The target is the Antitoxin Xre/MbcA/ParS-like toxin-binding domain-containing protein from Zhongshania.

Target sequence: MTEQELISVAEFCGLDLCEISYTRVINAAYQLMDEDIGATQIWLTTAVSLFNEATPALHAKTKAGVDDVLTLIGRIEHGIFS

Starting nanobody, numbered sequentially: EVQLVESGGGLVQAGGSLRLSCAASGRTSGIYIMGWFRQAPGKERTFVARIKRGGRRAYYADSVKGRFTISRDNAKNTVYLQMNSLKPEDTAIYYCAAQANDPGIALADYWGQGTQVTVSS

Co-folded model of the target and the binder:
């Protein structure tokens, strides 16, 4: 993921790249979505019932939320299609 | 809840083509991946193809690369499997599958009812 791609995703999601944990979330989602920026942006901004209809990007604005999003990504990567 | 409904199966001669459709309904916003599996008589269900939501890249089992193409219509929440150059060994029940996040459980896997594809020589 290039620096410009990272900035583009962060701006789309309203995430502040000054926090290293947001970079981890964006990179993990990018890998989850097969290195597709558009898919990454959509995934991070789609409401998730597990997060009480918050998006992963919104949920990740707390430190506990970052951990929850990274855990979710890990579970998805080990599902029936992997 | 997500419901998946396959269509387009049937009988076709070897070398022929079929196009399968899978329409998703219900809480489709949580779906991250859709794809196809198949089960031949007396065999285990095996992966065929998948495509991720919002993604352009498709992934295929080696046995179908170059012959099958998965695509999707985001507006209709539908994925398609174009099957060309069909062989008798492609005879199977084809199942649509989706993986989504649902509350209270780690991951929810959804399966369609299956559609029979029979390839005769």
């Amino acid at each position: 993921m290039t620096e410009q791609e990272l900035i583009s995703v962060a701006e789309f999601c309203g995430l502040d790249l000054c926090e290293i944990s947001y970079t981890r979330v964006i990179n993990a989602a990018y890998q989850l979505m097969d290195e597709d920026i558009g898919a990454t942006q959509i995934w991070l901004t789609t409401a998730v019932s597990l997060f009480n209809e918050a998006t992963p990007a919104l949920h990740a604005k707390t430190k506990a939320g970052v951990d929850d999003v990274l855990t979710l990504i890990g579970r998805i990567e080990h599902g029936i299609f992997s | 809840e997500v419901q998946l409904v396959e269509s387009g199966g049937g009988l076709v001669q070897a070398g022929g083509s079929l196009r399968l459709s899978c329409a998703a309904s219900g809480r489709t916003s949580g779906i991250y991946i859709m794809g196809w599996f198949r089960q031949a008589p007396g065999k285990e269900r095996t992966f065929v193809a998948r495509i991720k939501r919002g993604g352009r890249r498709a992934y295929y089992a080696d046995s179908v690369k170059g012959r099958f193409t998965i695509s999707r219509d985001n507006a209709k929440n539908t994925v398609y499997l174009q099957m060309n150059s069909l062989k008798p060994e492609d005879t199977a029940i084809y199942y649509c599958a989706a993986q989504a996040n649902d509350p209270g459980i780690a991951l929810a896997d959804y399966w369609g009812q299956g559609t029979q594809v029979t390839v005769s020589s």

All structures and binding effects described here are computed predictions, not measurements.

## Mutant 1

The binder's G35 (CDR1) grazes target F81, while G54 and G55 (CDR2) lie lightly against target D36 and A39. Are G35->A, G54->Y and G55->R together predicted to improve binding?

Result: No, a large regression, with no reliable pose. These sites may lack room for side chains, though no single substitution can be blamed.

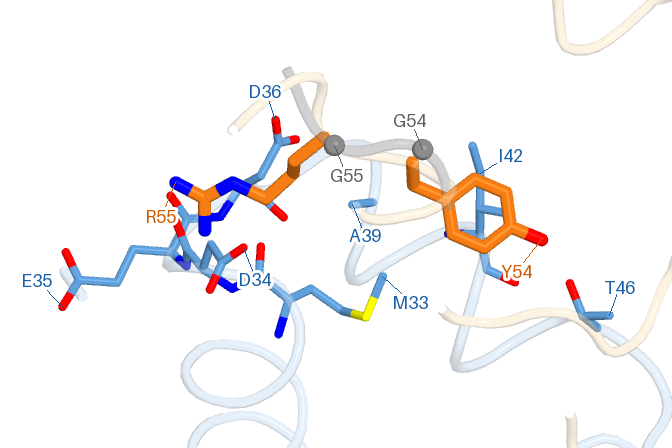
G54->Y and G55->R overlaid on the earlier pose near target D36, A39 and I42, with old side chains gray, new ones orange and target residues blue. These views use one predicted model apiece and draw its polar contacts as dashes; the text goes by what most predictions agree on, which may be fewer bonds.

## Mutant 2

How does G55->D alone, beside target D36 and A39, alter predicted recognition?

Result: Recognition worsens, and the pose is uncertain. Aspartate may repel D36, but arginine also featured in a setback, so glycine's small size or flexibility may be what matters.

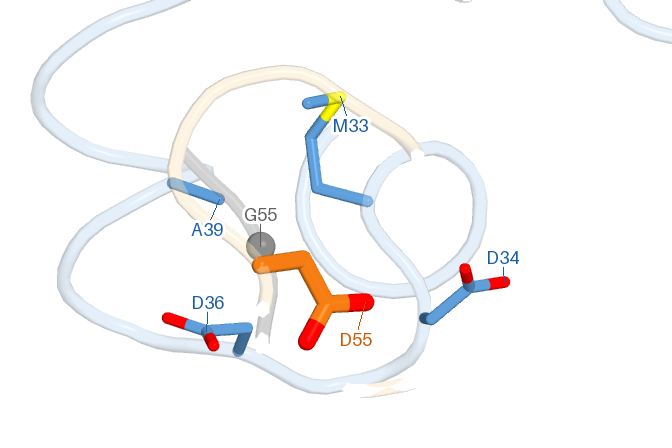
G55->D overlaid on the earlier pose near target D34, D36 and A39.

## Mutant 3

The binder's I33 (CDR1) rests on target F81, G54 skims target A39 and I42, and A98 (CDR3) brushes target I80 and F81. Would I33->L, G54->H and A98->G make predicted binding weaker or stronger?

Result: Weaker, most likely. No dependable pose emerges, so contacts cannot identify the cause.

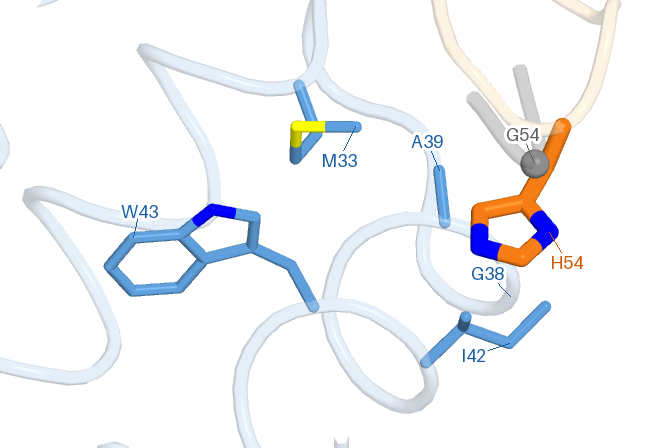
G54->H overlaid on the earlier pose near target A39, I42 and W43.

## Mutant 4

The binder's L107 (CDR3) packs against target I76. Does L107->V improve predicted binding?

Result: Yes, an improvement, and this becomes the running best. Valine keeps I76 and adds target R75, suggesting that a shorter hydrophobic side chain sits more snugly against this helix.

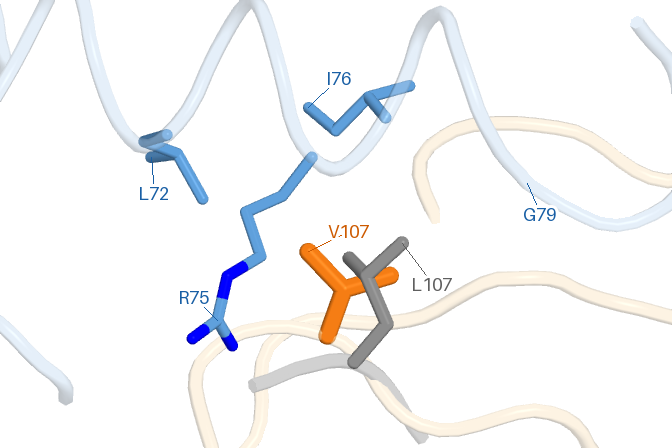
L107->V near target L72, R75 and I76.

## Mutant 5

In binder CDR3, Q99 hydrogen-bonds to the target's I76 backbone and touches G79, I80 and F81. N101 contacts target V48 and hydrogen-bonds to S49, while D109 meets target I80. How do Q99->M, N101->S and D109->E alter predicted recognition?

Result: Recognition improves, and all three carry forward. M99 packs on I80 and F81, E109 keeps I80, and S101 has no steady partner. The pose shifts: binder Y32 gains target L32, M33 and a hydrogen bond to W43, while binder R50 loses its salt bridge to target D34 and binder K52 loses some contacts. Better hydrophobic packing may outweigh the lost polar bonds, but the credit cannot be divided.

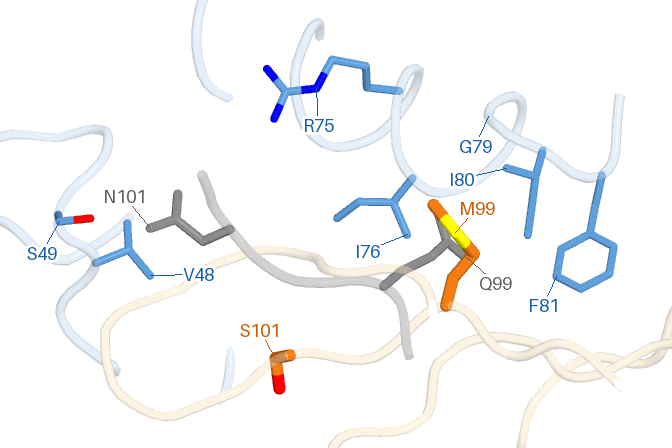
Q99->M and N101->S near target V48, S49, I80 and F81.

## Mutant 6

The binder's R53 (CDR2) lies against target M33. Would R53->M bind weaker or stronger than the running best?

Result: Much weaker, by prediction. Methionine hardly reaches M33, the pose moves, and binder Y32 loses its newly gained contacts. Arginine may help hold the binder in that orientation.

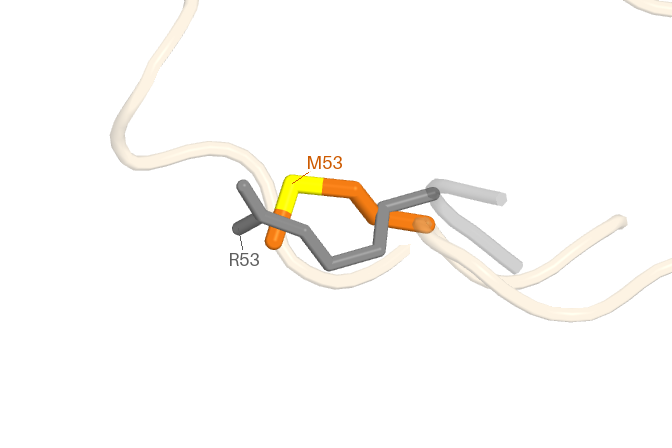
R53->M, with the old binder overlaid on the new pose.

## Mutant 7

The binder's R56 (CDR2) forms a salt bridge and a hydrogen bond with target D34. Is R56->N a predicted improvement?

Result: No, a large regression. Asparagine only grazes target D36, and the shifted pose again costs binder Y32 those contacts. This acidic loop probably needs a long, positive partner.

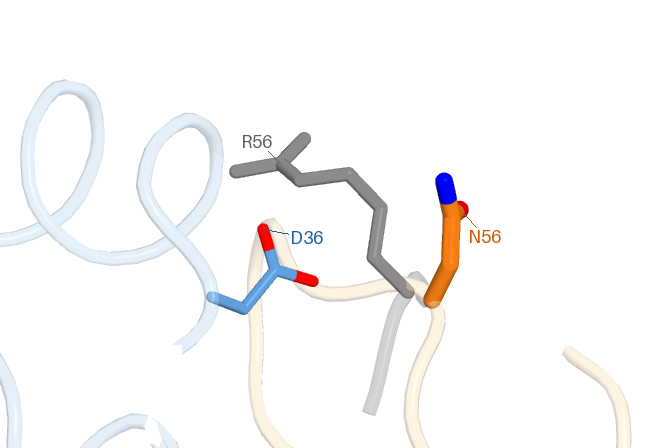
R56->N near target D36, with the old binder overlaid on the new pose.

## Mutant 8

The binder's M99 packs against target I80 and F81. How does M99->I alter predicted recognition?

Result: Recognition worsens. Isoleucine keeps both and adds target I76, but binder G104 loses its backbone pairing with target S49, and binder A106 leaves target L72. Branching near the backbone may displace the rest of CDR3.

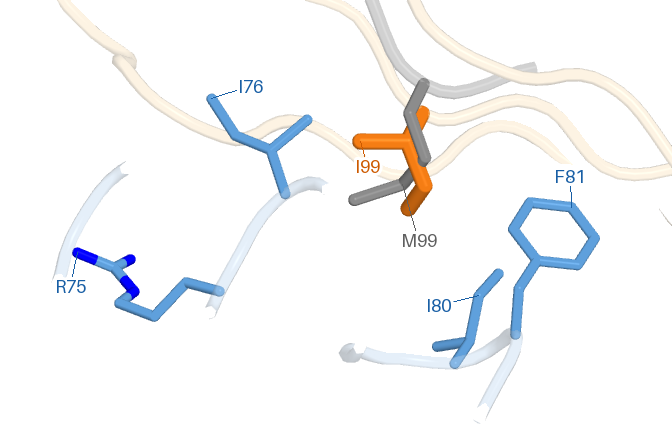
M99->I near target I76, I80 and F81.

## Mutant 9

The binder's G35 grazes target F81, R53 meets target M33, and V107 meets target I76. Would G35->N, R53->S and V107->Y weaken or strengthen predicted binding?

Result: Weaken it greatly, most likely. Y107 spreads across target L72, R75 and I76, but N35 only brushes target I80 and S53 has no steady contact. Binder I33 and M99 both lose F81, and the pairing with target S49 breaks. These losses plausibly outweigh the tyrosine's wider reach.

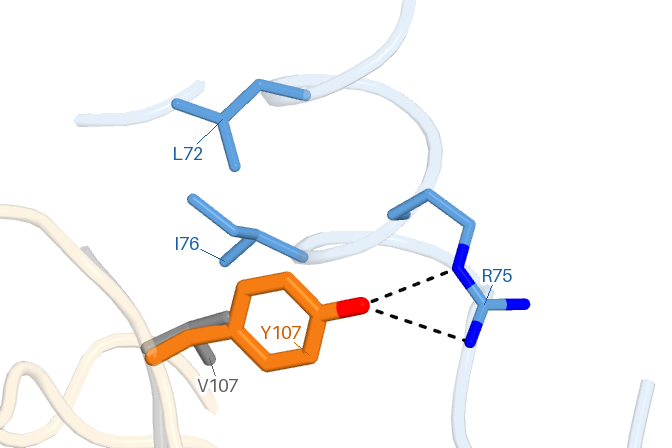
V107->Y near target L72, R75 and I76.

## Mutant 10

The binder's R50 (CDR2) packs against target F81 and hydrogen-bonds to its backbone. Does R50->D improve predicted binding?

Result: No, a large regression, without a trustworthy pose. Aspartate is probably too short to cover the ring, and it cannot donate the hydrogen bond.

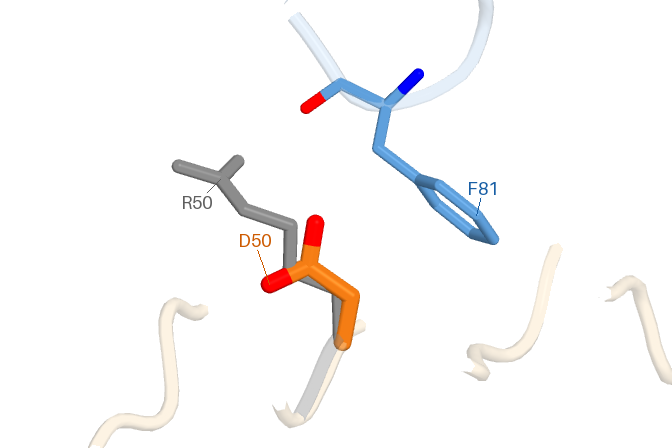
R50->D overlaid on the earlier pose near target F81.

## Mutant 11

The binder's R50 holds target F81, A98 grazes it, and A106 (CDR3) sits against target V48 and L72. How do R50->I, A98->M and A106->V alter predicted recognition?

Result: Recognition worsens sharply, and the pose is unresolved. Losing R50 could suffice, although either enlarged alanine site might also crowd the interface.

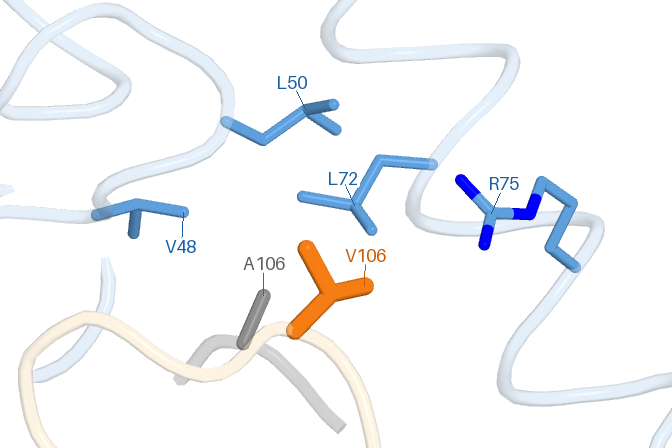
A106->V near target V48, L72 and R75.

## Mutant 12

Would R53->L, replacing the binder arginine on target M33, give weaker or stronger predicted binding?

Result: Much weaker, most likely. Leucine finds no steady partner, and binder Y32 loses contacts as the pose shifts. Hydrophobicity alone seems insufficient here.

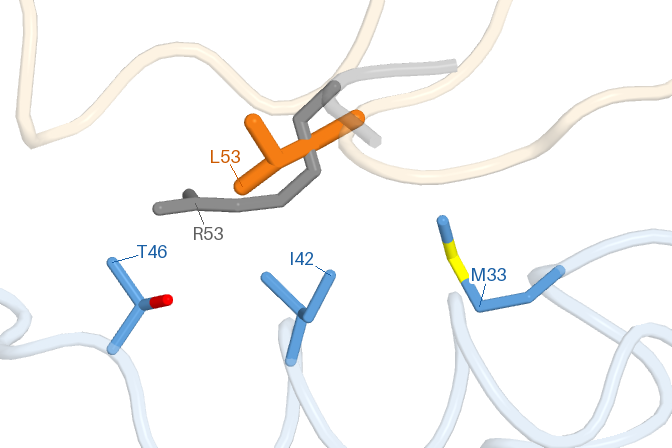
R53->L near target M33, I42 and T46, with the old binder overlaid on the new pose.

## Mutant 13

R53->K keeps a positive charge at the binder position that touches target M33. Is it a predicted improvement?

Result: No, a large regression. Lysine makes no lasting contact. Since charge does not suffice either, arginine's reach and flat guanidinium group are probably what suit this site.

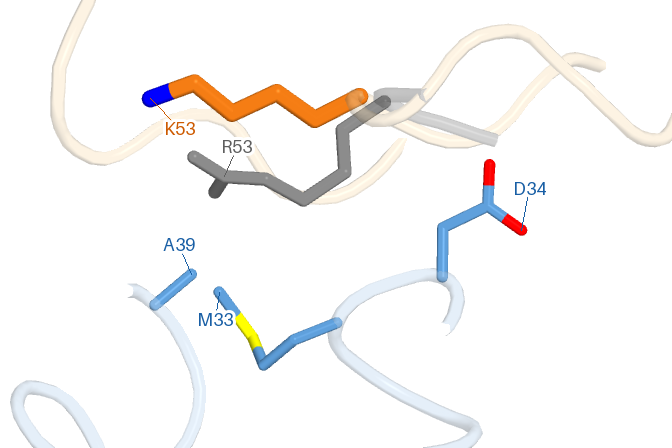
R53->K near target M33, D34 and A39.

## Mutant 14

How does R56->Y, at the binder's salt bridge to target D34, alter predicted recognition?

Result: Recognition worsens greatly. Like asparagine, tyrosine merely brushes target D36, and the pose shifts at binder Y32's expense. Bulk apparently cannot replace the charge.

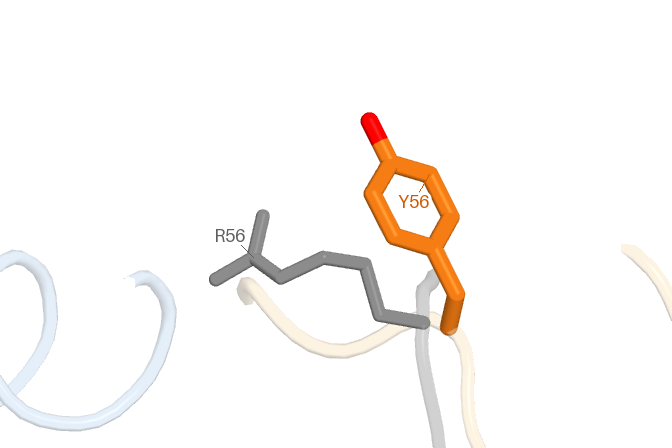
R56->Y, with the old binder overlaid on the new pose.

## Mutant 15

The binder's M34 (CDR1) grazes target F81, R56 pairs with target D34, and A106 meets target V48 and L72. Would M34->Y, R56->N and A106->M weaken or strengthen predicted binding?

Result: Weaken it greatly, most likely, leaving no credible pose. R56->N is costly alone, so the other two cannot be judged.

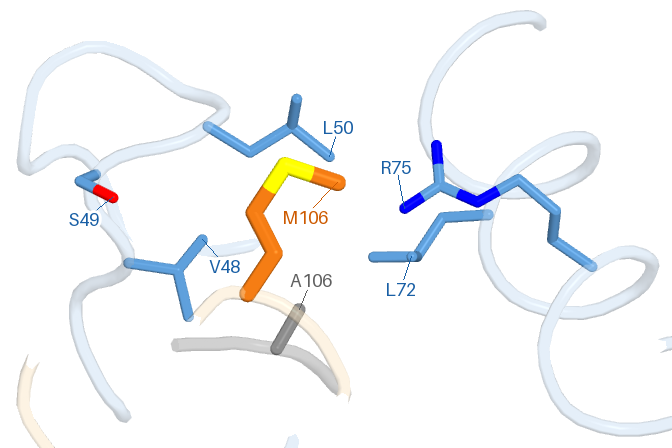
A106->M overlaid on the earlier pose near target V48, S49 and L72.

## Mutant 16

The binder's Y32 (CDR1) contacts target L32, M33, W43 and I76. Binder R53 meets target M33, and framework-adjacent A97 meets target F81. Do Y32->S, R53->Q and A97->P improve predicted binding?

Result: No, a large regression, with an uncertain pose. Serine cannot cover a ring's worth of surface and proline may distort the backbone, but losing R53 could alone explain it.

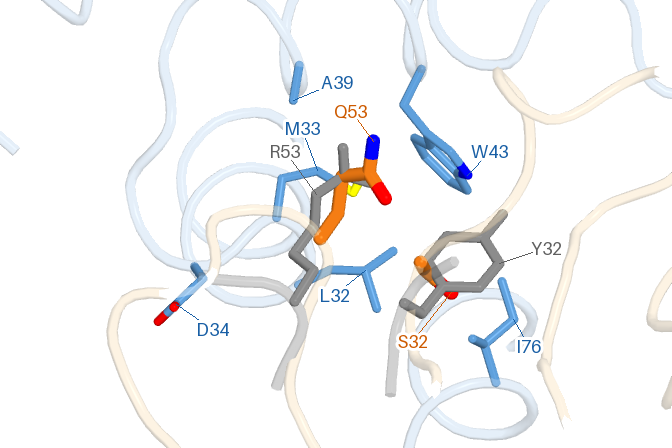
Y32->S and R53->Q near target L32, M33, W43 and I76.

## Mutant 17

In binder CDR2, K52 forms a salt bridge with target E77 and R57 with target E35, and both hydrogen-bond to target Q31. Binder G104 (CDR3) bonds through its backbone to target S49. How do K52->N, R57->N and G104->W alter predicted recognition?

Result: Recognition worsens severely, with no reliable pose. Losing two positive charges and crowding a close backbone approach are both plausible causes.

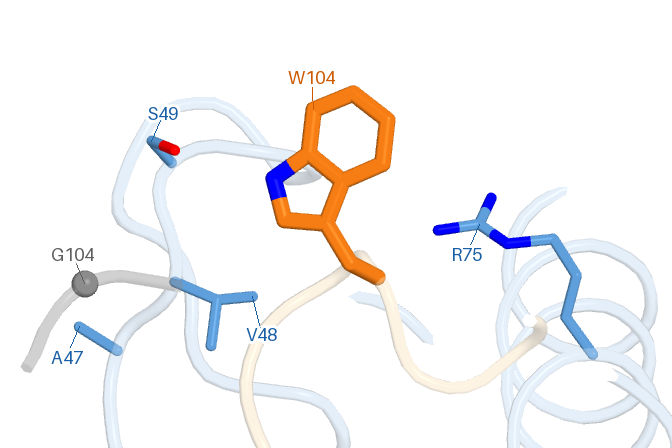
G104->W overlaid on the earlier pose near target V48, S49 and R75.

## Mutant 18

The binder's A58 (CDR2) has no steady target contact. Would A58->T bind weaker or stronger than the running best?

Result: Stronger, by prediction, and it carries forward. Threonine makes no steady contact either, so the contacts do not explain the gain.

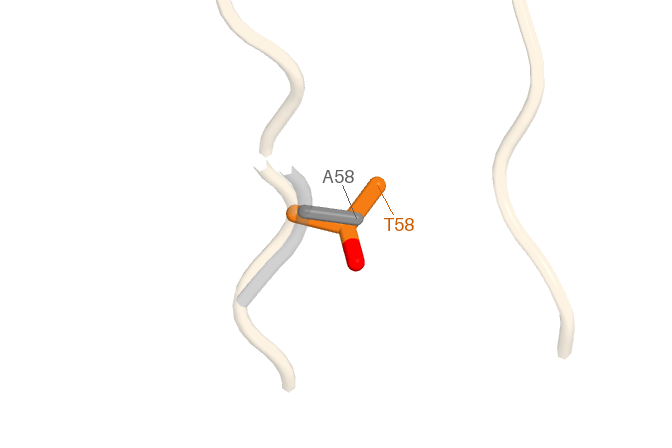
The binder substitution A58->T.

## Mutant 19

The binder's I33 rests on target F81, K52 engages target Q31, D34 and E77, and G54 hydrogen-bonds through its backbone to target D34. Do I33->V, K52->I and G54->V improve predicted binding?

Result: No, a large regression. In a shifted pose, V33 moves to target I76, while I52 and V54 merely pack against E77 and D34. Binder R53 loses target M33, and binder R56 loses its salt bridge, by now with target E35. Nonpolar groups probably make poor partners for these acids.

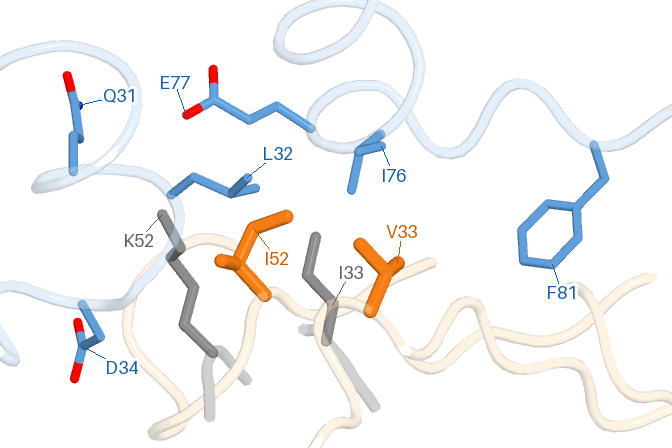
K52->I and I33->V near target Q31, D34, I76, E77 and F81.

## What the predictions favor

The best design is mutant 18, carrying Q99->M, N101->S, L107->V, D109->E and A58->T. It is predicted to bind far better than the start, with a confidently modelled interface.

Final sequence: EVQLVESGGGLVQAGGSLRLSCAASGRTSGIYIMGWFRQAPGKERTFVARIKRGGRRTYYADSVKGRFTISRDNAKNTVYLQMNSLKPEDTAIYYCAAMASDPGIAVAEYWGQGTQVTVSS

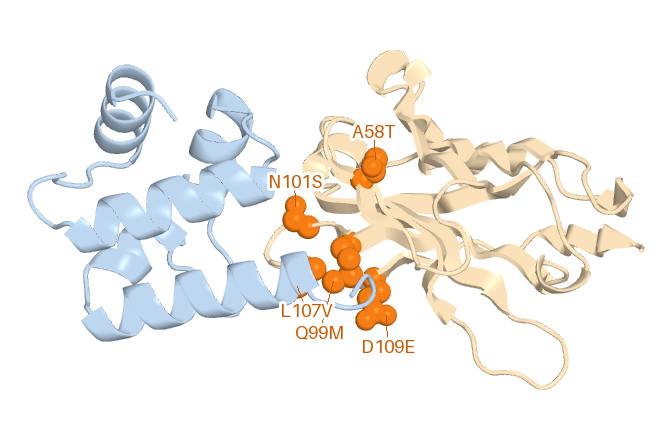
The final complex, with the target pale blue, the binder pale orange and side chains differing from the start as orange spheres.

The predictions favor enclosing target I80 and F81 with nonpolar surface, supplied by binder I33, A97, M99 and framework F37, F47 and W111, with R50 bonding to the F81 backbone. Flexible methionine suits binder position 99 better than isoleucine, and compact valine suits 107. Binder Y32 provides an aromatic ring for the target patch around M33 and W43.

The target's acidic D34, E35 and E77 appear to want long, positive partners such as binder K52 and R56. Arginine is also preferred at binder position 53, where even lysine falls short.

The models argue against replacing R50, R53 or R56, or putting aspartate at 55. Keeping binder G35, G54, G104 and A106 small also looks prudent, though they are only enlarged alongside other substitutions. Extra contact at one position is best avoided when it costs the hold on target F81 or the backbone pairing with target S49.